# An antibody Fv against a bacterial HicB-like antitoxin

The surface covered by this antibody Fv ran from a group of strands, across neighbouring loops, to a helical face, and it mixed exposed aromatic rings with acidic side chains. It belonged to the target, a bacterial protein containing a HicB-like antitoxin domain.

Target sequence: MKRPERYAYPAVFTTDGSGWEVVFPDLENCFTAAESLEEAILEAEGVLEDCLYFREVQKDLIPPPTPLGRLAAPEGGLVQLVVADMPPVRRAWSRKAVKKTLTIPAWMEEELKKRDDVNVSAILQEALQQKLNLRAPVL

Starting Fv: VH: QITLKESGPTLVKPTQTLTLTCTFSGFSSFLDLQLVSWIRQPPGKALEWLASITPLGYKFNNPSLKSRLTVTKDTSKNQVVLTMTNMDPVDTATYYCARAEKRRYQEFVFAVWGQGTLVTVSS VL: DIQMTQSPSSLSTSVGDRVTITCRASQGVSILLAWYQQKPGKAPKLLIYAADNLESGVASRFSGSGSGTDFTFTISSLQPEDVATYFCQQSYSYPLTFGQGTKLEIK

Computed backbone of the complex, before any changes:
């Protein structure tokens, strides 16, 4: 019932010299590719987050991670744990609005009443995203 | 942008080995190929996924056909090759290559298809 | 293997009518279901992914819904160019599997 705040899964990084591929042996459809190892490591974190979040939302089975020592590094490659920190991921994907009761100066309310093209909730969300250093999902 | 075209024989005798080639164009990096797949469709029947290969050669095979299938990649020619041994008349089908593309939930869907090639297996 | 079963196997209806096709999975596939259109002699064309997401460039009269095991594909107002066979495909687990198809005709 309780969802972990963090997961760690092994990833197998493979190269032929022209690019890198990353596969998570425990998670189906969980792989990515990049032109450099550094990019591949960053991409691996993102894809792991998405694969785990989807399984959480759908209440799918999340297989336990294979112990790192049971995986062999491919020639020229490596095996490495990748960590997913889930609270930011869950927050970014959340679609549920929460009601907040706020006050504004009376003169602002009077100006808002004169218009029908101002979405106060959208303006608040933009301001909070900026102040909290959050990014909206790219669609 | 990415286009795929199948090539190979259209007639094969029972027990022979089928070799089909998928040729790609219109990509800026071979990593853009993501997951290249072979899919067949017997006349009047459902599509059947056969195998997929990643840009660096990691392979997924349909377990029901695993012993008969080999998928290889030739990056210098922009090709993926399907080899299927011990052909039988029940293997008569249109064979497609397709590019599986990731979507938002890291799932793969077949967004780009070749035109297909009909392979008839008969004596 | 996850078996995908479509209903009906064929359908004949009039231009302007609402068309509904269903797809049932033998096991839960979450929302990872795609719909394809295939015209005679042509390769399939992706219309919808993740149950209800319209592929770029696809007409808005096409839509999908469902989750788990039961999925629905809808054409809100049938057009002459929509005569084709329609397939579902689960993208949840390997082997990837397709429905047997629904042949749509105009009469």
């Amino acid at each position: 019932m309780k969802r972990p705040e963090r997961y760690a899964y092994p990833a197998v990084f493979t190269t032929d010299g022209s690019g890198w591929e990353v596969v998570f042996p425990d998670l189906e459809n969980c792989f990515t590719a990049a032109e450099s190892l550094e990019e591949a490591i960053l991409e691996a974190e993102g894809v792991l987050e998405d694969c785990l979040y989807f399984r959480e939302v759908q209440k799918d089975l999340i297989p336990p991670p294979t112990p790192l020592g049971r995986l062999a590094a491919p020639e020229g490659g490596l095996v490495q744990l990748v960590v997913a920190d889930m609270p930011p991921v869950r927050r970014a994907w959340s679609r549920k609005a929460v009601k907040k009761t706020l006050t504004i100066p009376a003169w602002m309310e009077e100006e808002l009443k004169k218009r029908d093209d101002v979405n106060v909730s959208a303006i608040l969300q933009e301001a909070l995203q900026q102040k909290l250093n959050l990014r909206a999902p790219v669609l | 942008q990415i286009t795929l075209k199948e090539s190979g024989p259209t007639l094969v005798k029972p027990t022979q080995t089928l070799t089909l080639t998928c040729t790609f164009s219109g990509f800026s990096s071979f990593l853009d190929l993501q997951l290249v797949s072979w899919i067949r469709q017997p006349p009047g029947k459902a599509l059947e996924w056969l195998a997929s290969i990643t840009p660096l050669g990691y392979k997924f095979n349909n377990p029901s056909l695993k012993s008969r299938l080999t998928v290889t990649k030739d990056t210098s020619k922009n090709q993926v090759v399907l080899t299927m041994t011990n052909m039988d008349p029940v293997d008569t089908a249109t064979y497609y290559c397709a590019r599986a593309e990731k979507r938002r939930y890291q799932e793969f869907v077949f967004a780009v298809w070749g035109q297909g090639t009909l392979v008839t297996v008969s004596s | 293997d996850i078996q995908m079963t479509q209903s009906p196997s064929s359908l004949s209806t009039s231009v302007g009518d609402r068309v509904t096709i269903t797809c049932r999975a033998s096991q839960g596939v979450s929302i990872l279901l795609a719909w394809y259109q295939q015209k005679p002699g042509k390769a399939p064309k992706l219309l919808i992914y993740a149950a209800d997401n319209l592929e770029s460039g696809v007409a808005s009269r096409f839509s999908g819904s469902g989750s788990g095991t039961d999925f629905t594909f809808t054409i809100s107002s049938l057009q002459p160019e929509d005569v084709a066979t329609y397939f579902c495909q689960q993208s949840y687990s390997y082997p990837l599997t397709f429905g047997q198809g629904t042949k749509l005709e105009i009469k």

Binder residues carry the label VH or VL and are numbered sequentially along each chain, without an antibody numbering scheme. All structures were predicted by computer, and all outcomes came from scoring their interfaces rather than from experiment.

At the start, VH lay over the target's strand residues Glu21 and Phe31 and reached the helical face with CDR-H3. VL covered the target's helical Phe54 and Gln58 and its loop residue Asn29. Each mutant was made from the running best and compared with it, and only mutations that improved on it were carried forward.

## CDR-L1 on the helix and CDR-H2 on the strands

VL Ser30→Val, in CDR-L1, was far superior to the starting design by the score. Serine had rested against target Phe54 and Gln58 and hydrogen-bonded to the latter. Valine gave up that bond but still touched both residues, suggesting that a small nonpolar group suited the aromatic ring better than a hydroxyl did. The whole Fv also shifted: VH Phe30 settled onto target Gly19, Trp20 and Glu21, while some other VH contacts were lost. The gain may therefore have been only partly local. This mutant became the running best.

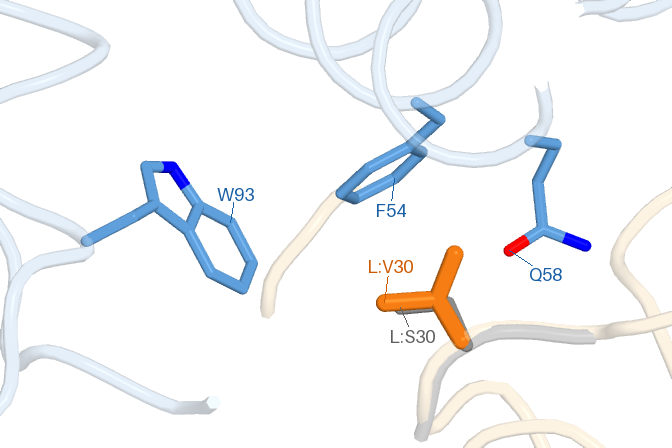
VL Ser30→Val, with the old binder laid onto the new pose, the old side chain in gray, the new one in orange, and target Phe54, Gln58 and Trp93 in blue. Dashes in these pictures mark polar contacts in a single prediction; the discussion ignores those that don't recur across predictions.

VH Pro55→Arg, in CDR-H2, was expected to give a stronger binder and was carried forward. Proline had only grazed target Glu21, whereas arginine formed a backbone hydrogen bond with it. Proline lacks an amide hydrogen and restricts the main chain, so its removal may have mattered more than the added charge.

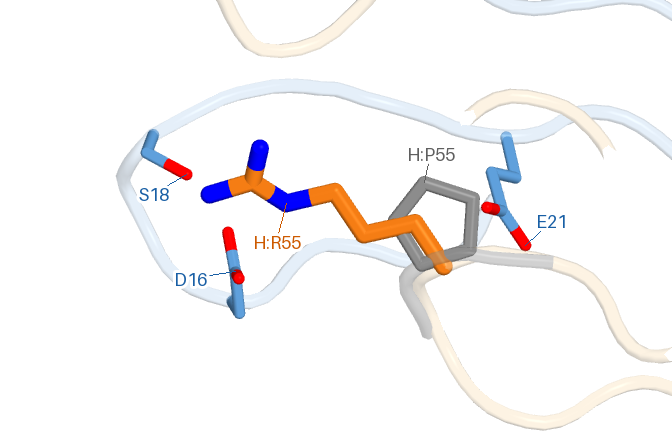
VH Pro55→Arg beside target Asp16, Ser18 and Glu21.

## The VL loops and the surface from target Asn29 to Phe54

VL Tyr94→Ser, in CDR-L3, scored about level with the running best. Tyrosine had lain against target Glu28 and Asn29 and hydrogen-bonded to Asn29, while the short serine scarcely reached either. Those tyrosine contacts apparently contributed little overall.

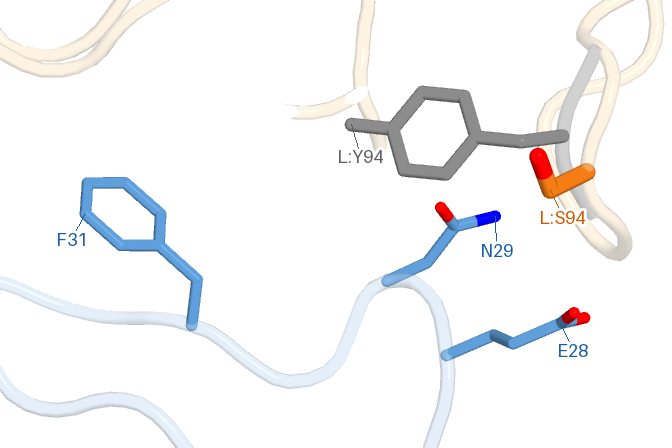
VL Tyr94→Ser with target Glu28, Asn29 and Phe31.

The CDR-L1 mutant VL Gly28→His was inferior by the score. Histidine preserved the backbone hydrogen bond to target Gln58 and added contact with target Val57. However, VL Val30 left target Phe54 and Gln58 for Trp93, and VL Ser91 lost its backbone bond to target Asn29. Glycine may have allowed a loop shape that histidine disfavored, a cost that new contacts elsewhere did not repay.

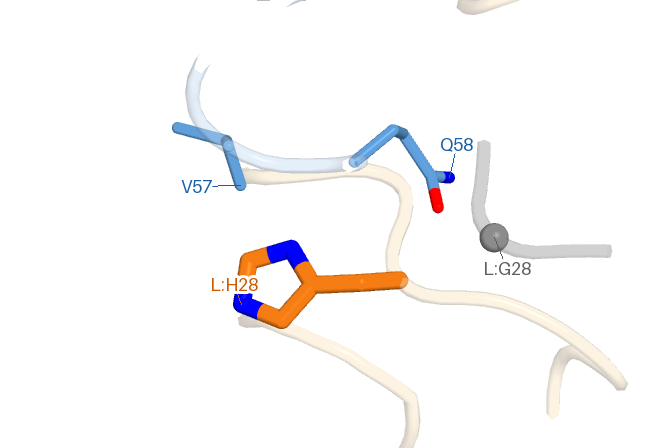
VL Gly28→His next to target Val57 and Gln58.

In the same loop, VL Leu32→Tyr was expected to make a weaker binder. Both side chains pressed against target Phe54, but in the mutant VL Tyr92 no longer packed against target Asp60. The larger, more rigid ring may have fitted less comfortably than leucine and disturbed the adjacent loop.

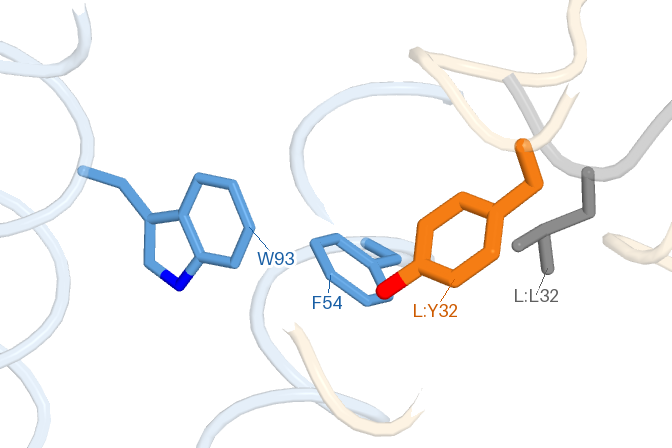
VL Leu32→Tyr with target Phe54 and Trp93.

VL Ser91→Tyr, in CDR-L3, left the score essentially unchanged. This position bonded to target Asn29 through its backbone, which tyrosine also did. Elsewhere, VH Tyr105 traded target Trp93 for Glu43, Gly46 and Val47, and VL Tyr94 lost its hydrogen bond to target Asn29, with no evident net benefit.

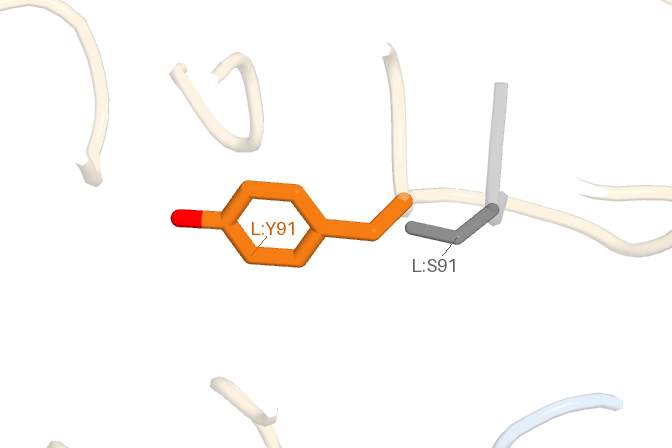
VL Ser91→Tyr, with no target residue near enough to draw.

VL Glu55→Gln, in CDR-L2, was neither superior nor inferior by the score. Neither residue made lasting contact with the target, which probably explained why removing the charge mattered so little. A hydrogen bond between VH Lys102 and target Thr32 disappeared without apparent cost.

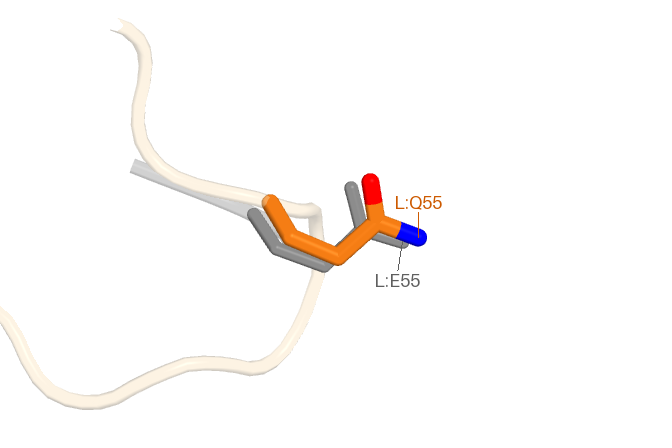
VL Glu55→Gln, with the old binder overlaid on the new pose and no target residue close enough to show.

## CDR-H3 and CDR-L1 along the helical face

The CDR-H3 mutant VH Lys102→Arg was expected to bind about as well as the running best. Like lysine, arginine hydrogen-bonded to target Thr32 and formed a salt bridge with target Glu43. Either long, positive side chain seemed able to serve this acidic partner.

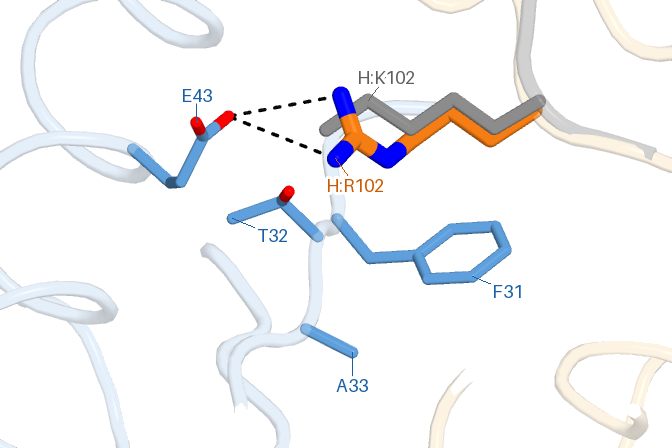
VH Lys102→Arg near target Phe31, Thr32, Ala33 and Glu43, with the old binder overlaid on the new pose.

VL Ile31→Asn and VL Leu32→Ala, made together in CDR-L1, were inferior by the score. Isoleucine had made no consistent target contact, and asparagine merely brushed target Phe54. Alanine lost the packing that leucine had supplied against that ring, although VH Gln34 and VH Gln106 gained contacts elsewhere. Uncovering target Phe54 was a plausible cause, but neither mutation was tested alone.

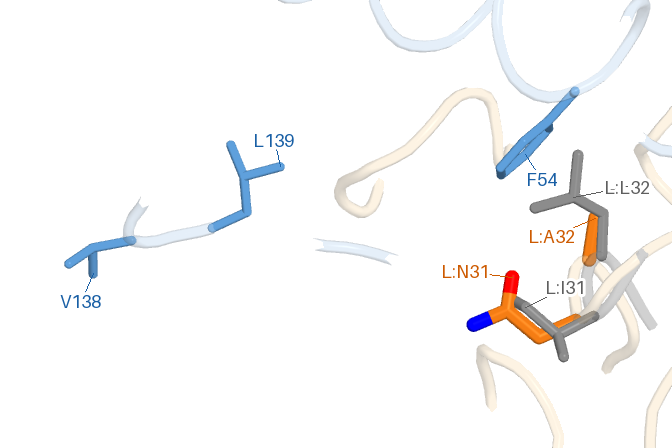
VL Ile31→Asn and VL Leu32→Ala with target Phe54, Val138 and Leu139.

## The patches around target Glu21 and Phe54

VH Arg55→Ala, in CDR-H2, made no appreciable difference to the score, so arginine stayed. Alanine retained the backbone hydrogen bond to target Glu21 despite being short and uncharged. This supported the inference that the earlier gain had come from replacing proline.

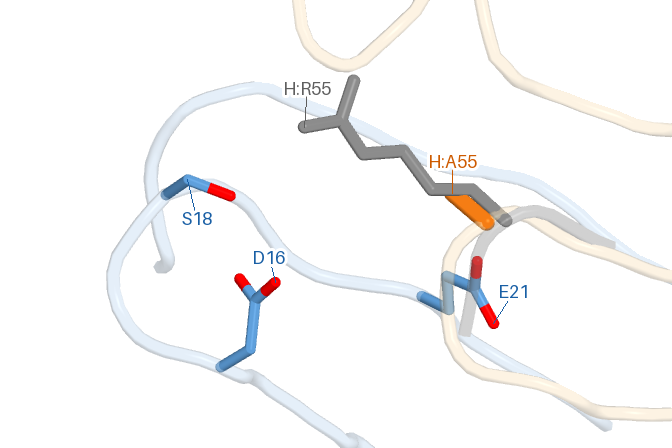
VH Arg55→Ala beside target Asp16, Ser18 and Glu21.

A mutant combining VH Leu56→Lys in CDR-H2 with VL Val30→Tyr in CDR-L1 was expected to be a weaker binder. Lysine kept leucine's contacts with target Thr15, Asp16 and Glu21 but lost Thr14, and it formed no salt bridge with either acid. Tyrosine spread beyond target Phe54 and Gln58 to Tyr53, Val57 and Trp93, and VH Gln106 gained hydrogen bonds to the target's backbone. This broader contact did not explain the decline, and the effects of the two mutations could not be separated.

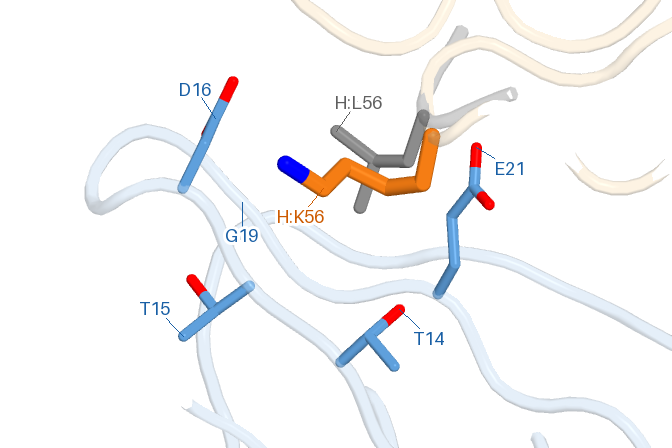
VH Leu56→Lys among target Thr14, Thr15, Asp16, Gly19 and Glu21.

VH Leu56→Tyr was on a par with the running best by the score. Tyrosine preserved leucine's contacts, extended to target Gly19 and Trp20, and hydrogen-bonded to target Asp16, Ser18 and Gly19, while VH Phe30 lost touch with target Glu21. Polar groups must shed water to bond with each other, which may have cancelled the benefit.

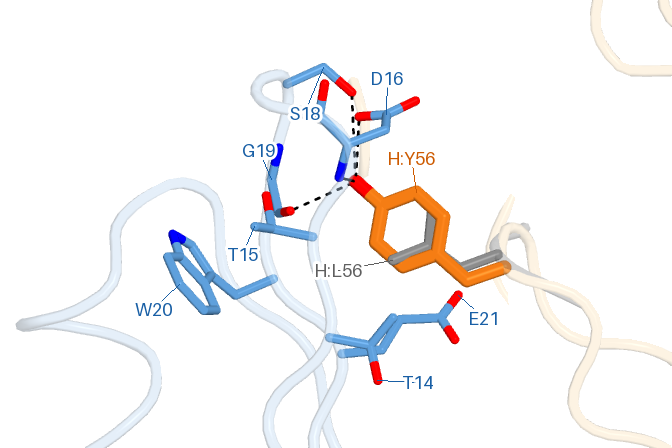
VH Leu56→Tyr with target Thr14, Thr15, Asp16 and Ser18 through Glu21.

With VH Thr54→Glu, also in CDR-H2, the Fv was expected to be a weaker binder. Threonine had hydrogen-bonded to target Glu21 while touching both it and target Phe31. Glutamate kept the packing but lost the bond and brought its own negative charge close to Glu21. Exchanging a hydrogen-bond donor for a repelling carboxylate was the likely penalty.

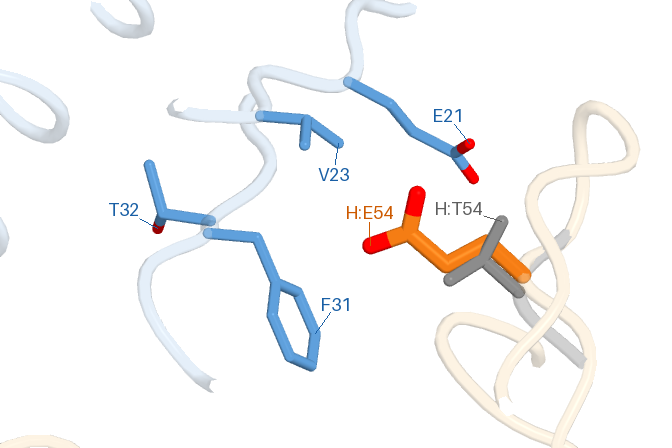
VH Thr54→Glu with target Glu21, Val23, Phe31 and Thr32.

VL Tyr92→Leu, in CDR-L3, scored much like the running best. Leucine still lay against target Phe54 and Gln58, but lost the contacts with target Asp60 and the backbone bond to target Asn29. VH Phe60 and VH Gln106 gained contacts that may have compensated. VL Val30 and VL Ser91 lost the same contacts as in the VL Gly28→His mutant, so those losses alone were an incomplete explanation of that earlier result.

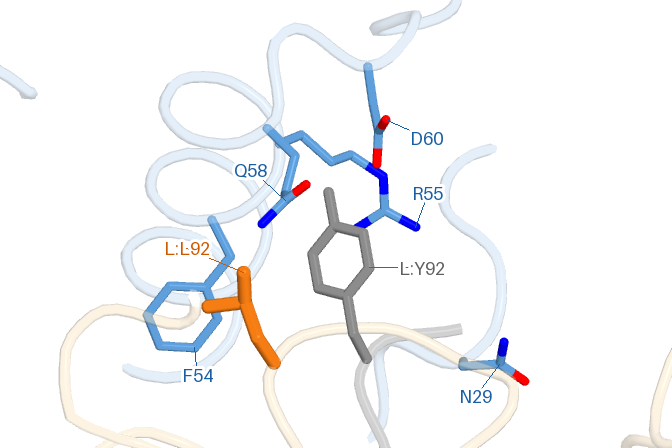
VL Tyr92→Leu near target Asn29, Phe54, Arg55, Gln58 and Asp60.

## Around target Asn29, Phe31 and Trp93

VH Phe108→Asn and VH Ala111→Asp, both in CDR-H3, were together superior by the score, and the pair entered the running best. Phenylalanine had leaned on target Phe31, whereas asparagine hydrogen-bonded to target Asn29. VH position 111 had no stable target contact before or after, and VH Lys102 lost its bond to target Thr32. A small amide may have suited the polar target loop, or aspartate may have influenced the shape of CDR-H3, but neither mutation could be credited alone.

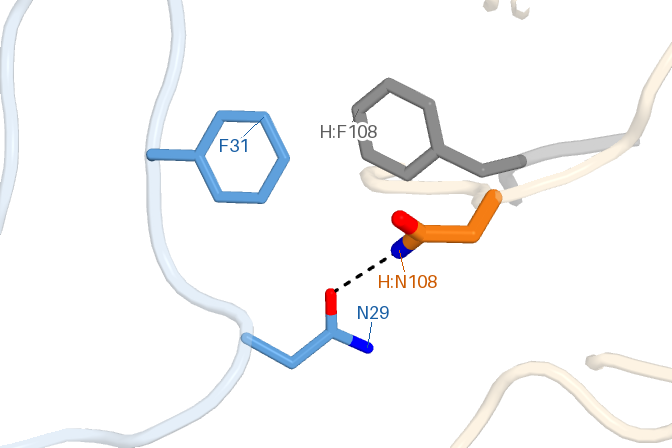
VH Phe108→Asn beside target Asn29 and Phe31.

VH Leu35→Tyr in CDR-H1, paired with VH Gln106→Lys in CDR-H3, left the expected binding about the same. Tyrosine covered target Phe31 as leucine had. Lysine gave up glutamine's packing against target Phe31 and Val47 and its hydrogen bond to the Phe31 backbone. A new salt bridge from VH Arg104 to target Asp50 and a hydrogen bond from VH Gln34 to target Glu21 may have offset the losses.

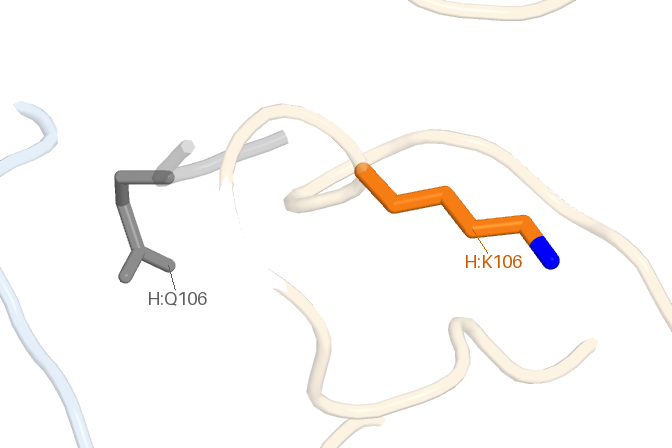
VH Gln106→Lys, with the old binder overlaid on the new pose and no target residue within drawing range.

VL Ile31→Gln, in CDR-L1, was comparable to the running best by the score. Isoleucine by then touched target Trp93, while glutamine found no regular partner, and VL Val30 gained contact with target Val57. The isoleucine contact thus appeared dispensable, though the mutation was not kept.

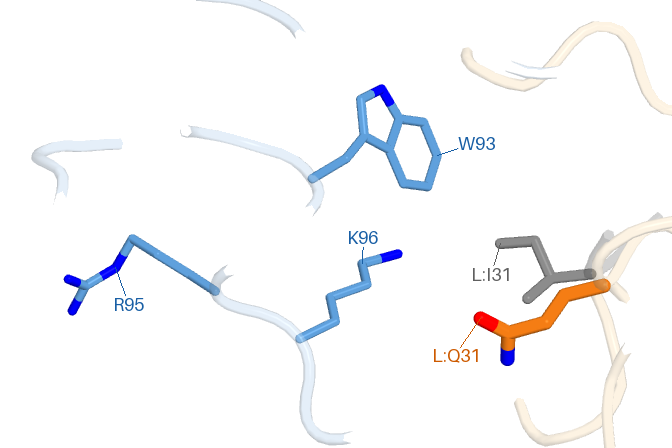
VL Ile31→Gln with target Trp93, Arg95 and Lys96.

## The interface as a whole

The overall best design carried VL Ser30→Val, VH Pro55→Arg, VH Phe108→Asn and VH Ala111→Asp. It was far superior to the start by the score, and its interface was predicted with confidence.

Best Fv: VH: QITLKESGPTLVKPTQTLTLTCTFSGFSSFLDLQLVSWIRQPPGKALEWLASITRLGYKFNNPSLKSRLTVTKDTSKNQVVLTMTNMDPVDTATYYCARAEKRRYQENVFDVWGQGTLVTVSS VL: DIQMTQSPSSLSTSVGDRVTITCRASQGVVILLAWYQQKPGKAPKLLIYAADNLESGVASRFSGSGSGTDFTFTISSLQPEDVATYFCQQSYSYPLTFGQGTKLEIK

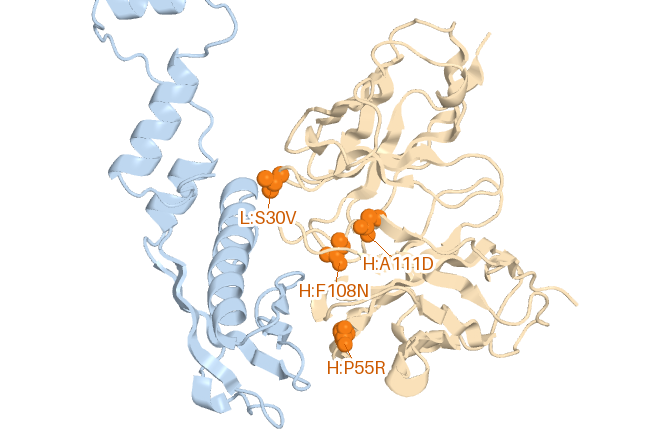
The whole final complex, with the target in pale blue, the binder in pale orange and the side chains that differ from the start as orange spheres.

On the helical face, the predictions favored modest aliphatic side chains against target Phe54, namely valine at VL 30 and leucine at VL 32, with glycine retained at VL 28. At target Glu21 they favored a hydrogen-bonding threonine at VH 54 and a residue able to bond through its backbone at VH 55, where arginine and alanine served alike. Leucine or tyrosine suited VH 56, and lysine or arginine at VH 102 paired with target Glu43. Asparagine at VH 108, facing target Asn29, was favored in combination with aspartate at VH 111.

The predictions argued against proline at VH 55, a negative charge at VH 54, histidine at VL 28 and tyrosine at VL 32. They also disfavored VL Asn31 paired with VL Ala32, and VH Lys56 paired with VL Tyr30. Overall, they favored side chains matched in size and chemistry to the local surface over larger ones that simply touched more of it.